The target is an MD-2-related lipid-recognition domain-containing protein from Adineta, possibly just one domain of it.

Target sequence: MFAWFIVSLLFCSANFVWSATPYKDCGSTLATVQAFEVTDCAAAPCKFIKGHTYAMNLTFQAKEASKSATVSLHGIIGGIPVPFPIPDSNACNLGVKCPVAQSDVNVGSFAVPVLQSYPSLSLYVKIEVVADDQKQNYVCLQFPATIIAG

The starting design, a 91-residue minibinder: QVREFFNQNNNEEYREFREFWRRIKRAFYRQSRKMKGSKKLRRALRYIQSQKREQEEELEEEELSEEERLLQELYLEEYSEFIELLERLVA

The target site had two main stretches. One, from Ile77 to Pro85, was largely hydrophobic. The other, from Leu115 to Ser122, mixed greasy side chains with serines and exposed backbone, with the target's Lys50 nearby. The binder faced them with helices 2, 3 and 4. All structures and binding effects here were computed, so however plausible, they remain unmeasured predictions.

## Step 1: Q31V and Y75W

With Q31V and Y75W, the modelled interface deteriorated. Val31 in helix 2 touched the target's Ile80, as glutamine had. Trp75 in helix 4 kept tyrosine's packing against target residues 117 to 119 and reached Lys50, but retained only one of two backbone hydrogen bonds, that to Ser117. The binder's Glu16 and Ala44 also lost a contact each. Neither replacement could be blamed individually, and the starting design remained the running best.

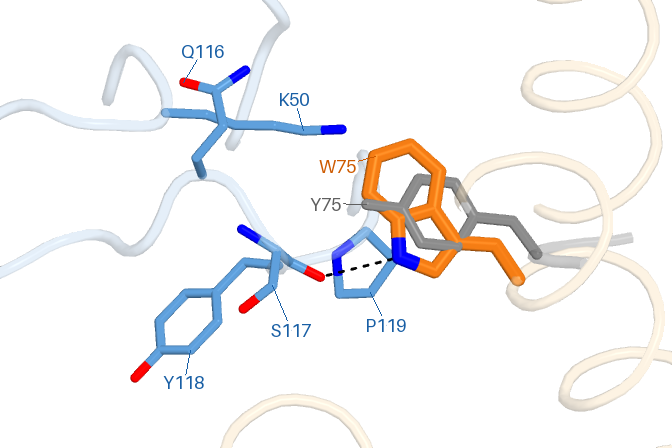
Y75W, with the old side chain in gray, the new one in orange, and the target's Lys50, Gln116, Ser117, Tyr118 and Pro119 in blue. Here and below, any dashes link polar atoms that lie close in one sampled model; a bond that most other predictions lack is treated as absent in the text.

## Step 2: Y47F and Y75W

Pairing Y47F with Y75W improved the modelled interface greatly. In helix 3, Phe47 still lay against the target's Ile77 and Gly78, and packed against Ser122 where tyrosine had hydrogen-bonded to its backbone. Dropping the hydroxyl may have suited this partly greasy spot. Trp75 made the same contacts as in step 1, so those alone did not guarantee a gain, and neither replacement was tested singly. Despite a few contacts lost elsewhere, the pair was carried forward as the running best.

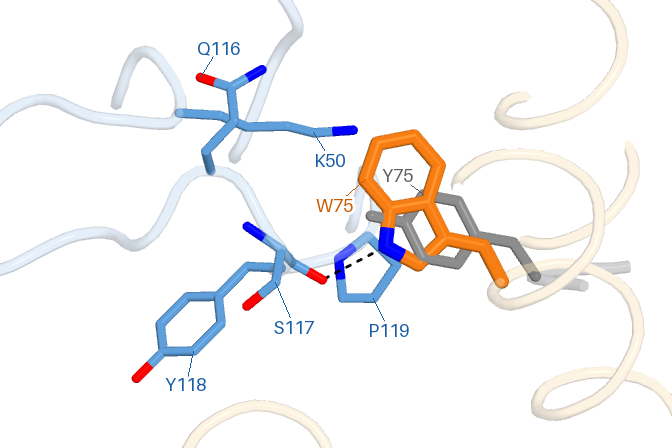
Y75W beside the target's Lys50 and residues Gln116 to Pro119.

## Step 3: A27E and E58D

The predicted effect of A27E with E58D was strongly negative. Glu27 in helix 2 added the target's Pro83 to alanine's contact with Val82, but put a charge against nonpolar surface, which probably carried a desolvation cost. In helix 3, the shorter Asp58 lost glutamate's hydrogen bonds to the target's Ser120 and the Ala149 backbone. The binder's Tyr79 also let go of Ser120.

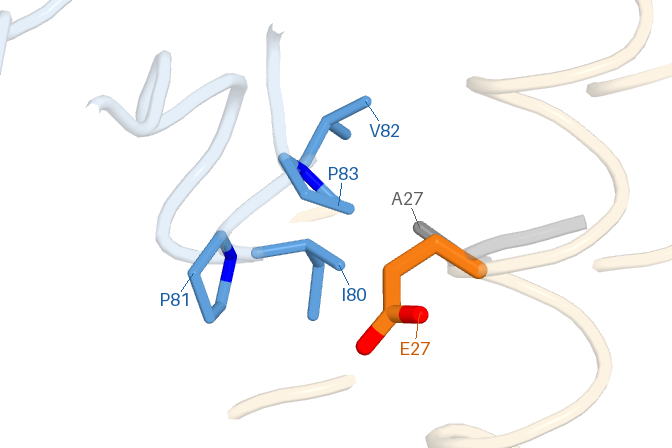
A27E near the target's Ile80, Pro81, Val82 and Pro83.

## Step 4: E13D and R23K

E13D and R23K, both in helix 2, made the modelled interface deteriorate. Glu13 had only grazed the target's Gln116 and Ser117, and aspartate made no lasting contact. Arg23 had lain along the target from Val82 to Pro85, and lysine lost all of that. Both replacements preserved charge, so shape seemed the likelier issue: arginine's flat guanidinium group can rest on rings in a way lysine's amine cannot.

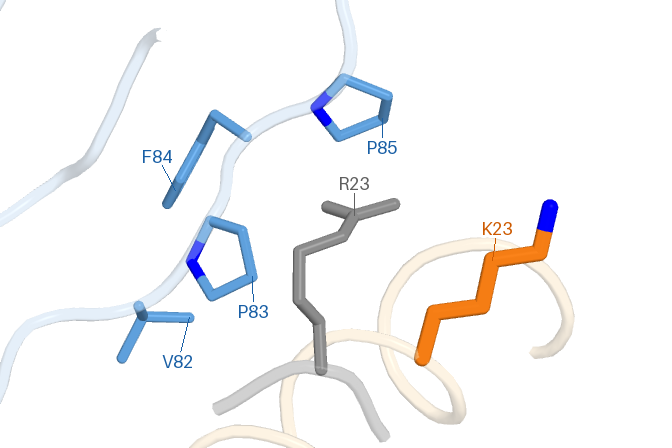
R23K alongside the target's Val82, Pro83, Phe84 and Pro85.

## Step 5: F20L

F20L alone had a large negative predicted effect. Phe20 in helix 2 had bridged the site's two stretches, touching the target's Phe84, Tyr118 and Pro119. Leucine kept the two aromatics but missed Pro119, and the binder's Trp21, Arg23 and Trp75 each lost a contact. Hydrophobicity was apparently not enough without the ring's broad face.

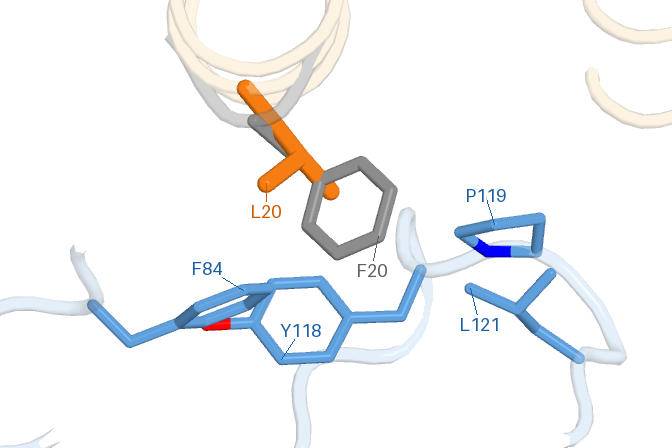
F20L among the target's Phe84, Tyr118, Pro119 and Leu121.

## Step 6: F17M

The modelled interface improved with F17M. Phe17 in helix 2 had packed against the target's Ser117, whereas methionine merely brushed it, so the contacts did not explain the gain. A flexible side chain may have fitted this polar edge more easily. Met17 joined the running best.

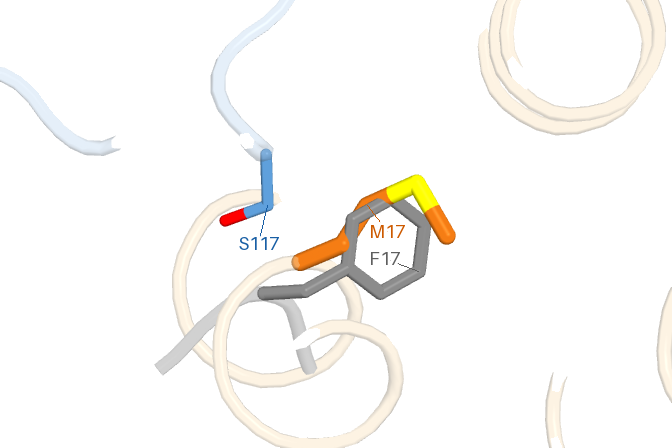
F17M next to the target's Ser117.

## Step 7: F20Y and I24Y

Under F20Y and I24Y, the modelled interface deteriorated sharply. The binder could no longer be placed reliably, so there were no new contacts to interpret. Previously, Phe20 had nestled among the target's Phe84, Tyr118, Pro119 and Leu121, with Ile24, one helical turn along, against Ile77. Extra bulk and two hydroxyls may have overloaded this nonpolar patch, though either replacement could have been responsible.

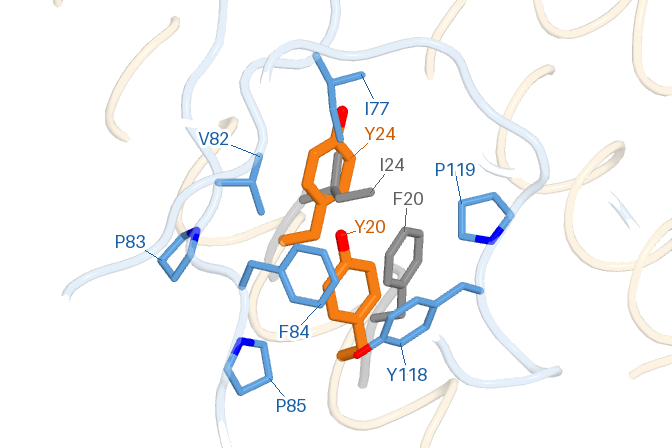
F20Y and I24Y with the target's Ile77, Val82 to Pro85, Tyr118 and Pro119.

## Step 8: E58D

On its own, E58D had a negative predicted effect. Glu58 had hydrogen-bonded to the target's Ser120, while aspartate, one methylene shorter, hardly reached it. Length evidently mattered even with the charge unchanged. The loss was smaller than in step 3, suggesting that A27E had added a cost there, although the two backgrounds differed at binder position 17.

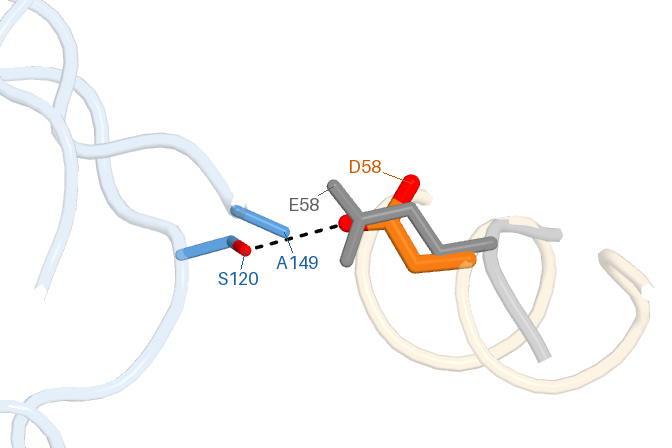
E58D with the target's Ser120 and Ala149.

## Step 9: L71Q

L71Q left the modelled interface essentially unchanged. Leu71 in helix 4 had skimmed the target's Gln116, and glutamine skimmed Ser117 instead. With so little contact either way, this rim position seemed able to take a polar side chain. The running best kept leucine.

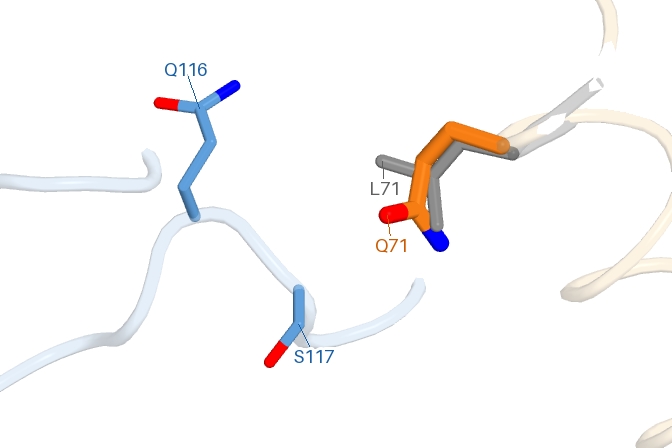
L71Q near the target's Gln116 and Ser117.

## Step 10: Q31M and Q51N

For Q31M with Q51N, the predicted effect was heavily negative. Met31 still touched the target's Ile80, and Asn51 in helix 3 kept glutamine's packing against Leu121 and its hydrogen bond to the Ser122 backbone. The binder's Arg23 even gained contacts with Pro83. These contacts did not account for the drop, though the shorter asparagine may have held its bond with poorer geometry.

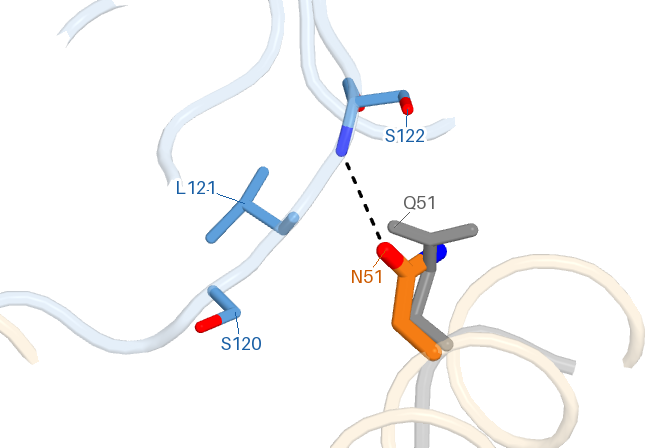
Q51N facing the target's Ser120, Leu121 and Ser122.

## Step 11: K40E and L71N

The modelled interface deteriorated badly after K40E and L71N. Lys40 in helix 3 had rested against the target's Ile80, probably through its long aliphatic stem, and glutamate lost that contact. Asn71 gave up leucine's faint touch on Gln116, while the binder's Ile24 slipped off Ile77 and Arg23 off Phe84. Since position 71 had tolerated glutamine, the charge reversal was the likelier cause, but it was not isolated.

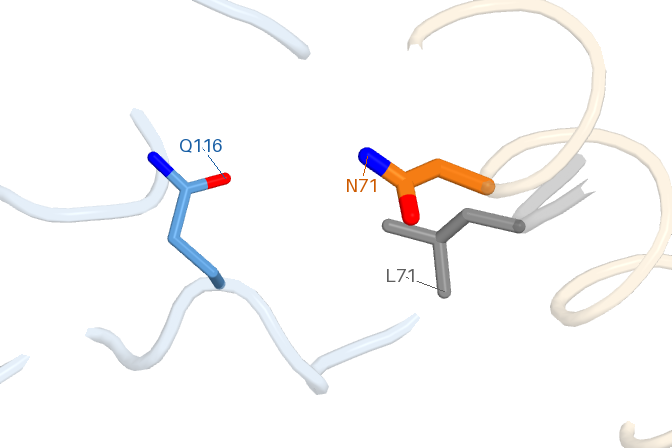
L71N near the target's Gln116.

## Step 12: Q55E and W75F

Together, Q55E and W75F had a roughly neutral predicted effect. Glu55 in helix 3 kept glutamine's hydrogen bond to the target's Ser120 backbone, and added another to its side chain, packing against Pro119 and Ser120, and a salt bridge with Lys50. Phe75 retained only Pro119, losing tryptophan's contacts with Lys50, Ser117 and Tyr118, including the indole's hydrogen bond. A gain may have cancelled a loss, and neither replacement was kept.

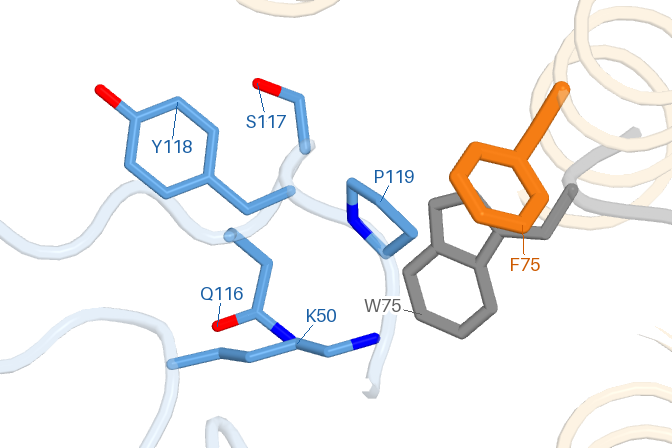
W75F beside the target's Lys50 and residues Gln116 to Pro119.

## Step 13: F20M

F20M caused a large deterioration in the modelled interface. Like leucine, methionine reached the target's Phe84 and Tyr118 but not Pro119, and it also lost phenylalanine's contact with Leu121. The binder's Gln55 lost its hydrogen bond to Ser120 as well. This second nonaromatic side chain reinforced the inference that the pocket favored a ring.

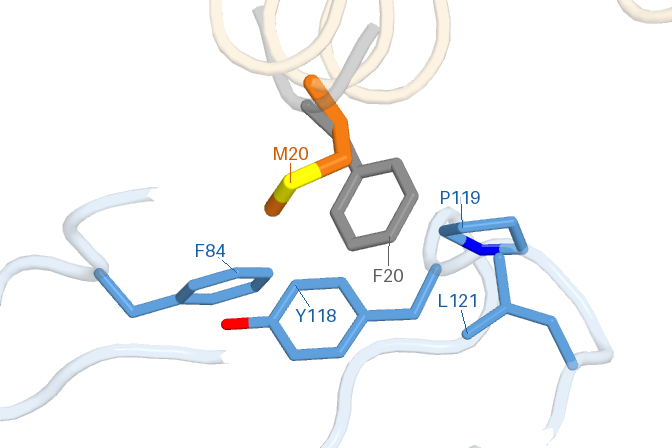
F20M among the target's Phe84, Tyr118, Pro119 and Leu121.

## Step 14: A27Q and Q55N

A27Q plus Q55N had a markedly negative predicted effect. Gln27 extended alanine's contact with the target's Val82 to Pro83, as glutamate had, and Asn55 preserved the hydrogen bond to the Ser120 backbone. No lost contact explained the result. Both larger, polar side chains at binder position 27 appeared in much poorer designs, hinting at a tight nonpolar space, but neither was tried alone.

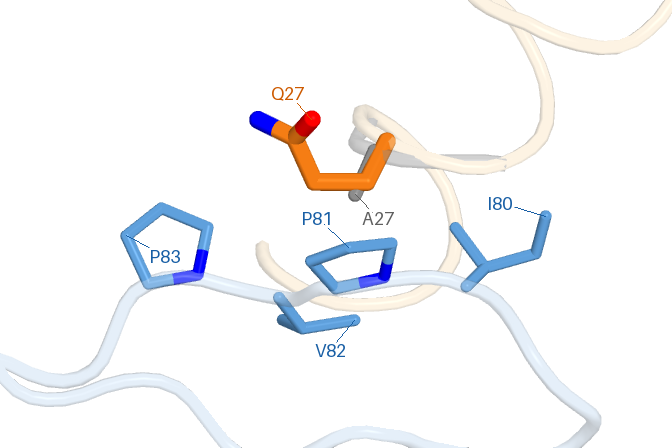
A27Q near the target's Ile80, Pro81, Val82 and Pro83.

## Step 15: L71I and Y79L

With L71I and Y79L in helix 4, the modelled interface deteriorated substantially. Ile71 packed against the target's Ser117, where leucine had only brushed Gln116. Leu79 lost both tyrosine's packing against Pro119 and its hydrogen bond to the Ser120 backbone, and the binder's Trp21 also left Pro119. Losing the ring and hydroxyl was the more probable cause.

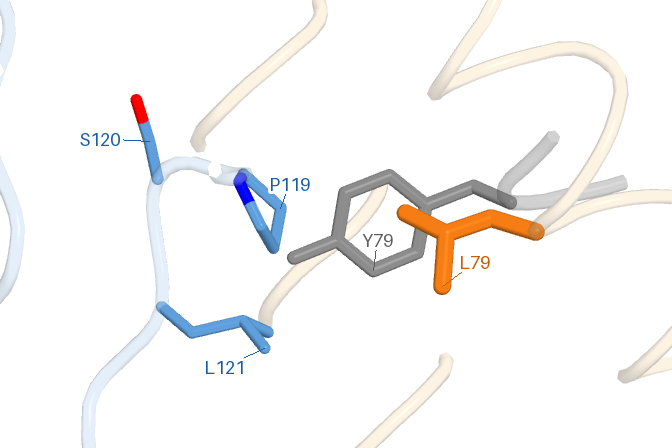
Y79L facing the target's Pro119, Ser120 and Leu121.

## The overall best design

The design from step 6, carrying F17M, Y47F and Y75W, was the overall best. Its interface was modelled with confidence, and its predicted binding was far better than the starting design's.

Final sequence: QVREFFNQNNNEEYREMREFWRRIKRAFYRQSRKMKGSKKLRRALRFIQSQKREQEEELEEEELSEEERLLQELWLEEYSEFIELLERLVA

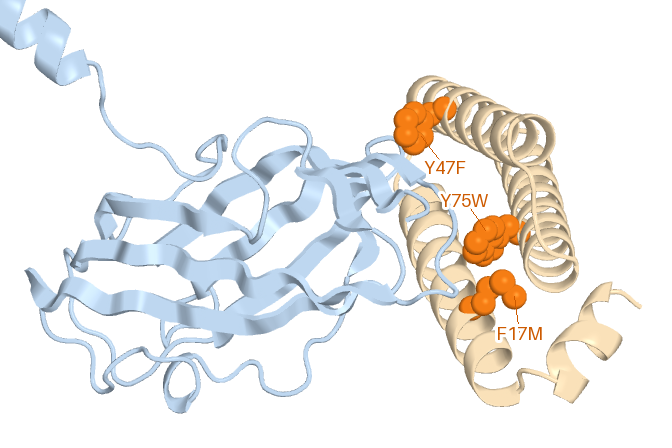
The whole final complex, with the target in pale blue, the binder in pale orange and the side chains that differ from the start as orange spheres.

## What this target wants from a binder

The predictions most clearly favored phenylalanine at binder position 20, set among the target's Phe84, Tyr118, Pro119 and Leu121. They also favored Phe47 and Trp75 as a pair, and methionine over phenylalanine at 17. Along the target's hydrophobic stretch, the best models kept a small Ala27, a nonpolar Ile24 and the long side chains of Arg23 and Lys40, though this evidence came from paired replacements.

At the target's Ser120 and Ser122, the predictions favored hydrogen-bonding side chains with enough reach: the binder's Gln51, Gln55, Glu58 and Tyr79, with only Glu58 tested alone. Glutamate at 55 remained an open possibility, and position 71 tolerated glutamine.

The models argued against leucine or methionine at 20 and aspartate at 58. Less directly, they disfavored shortening the other polar side chains, removing the Tyr79 ring, and crowding the hydrophobic patch with bulky or charged groups.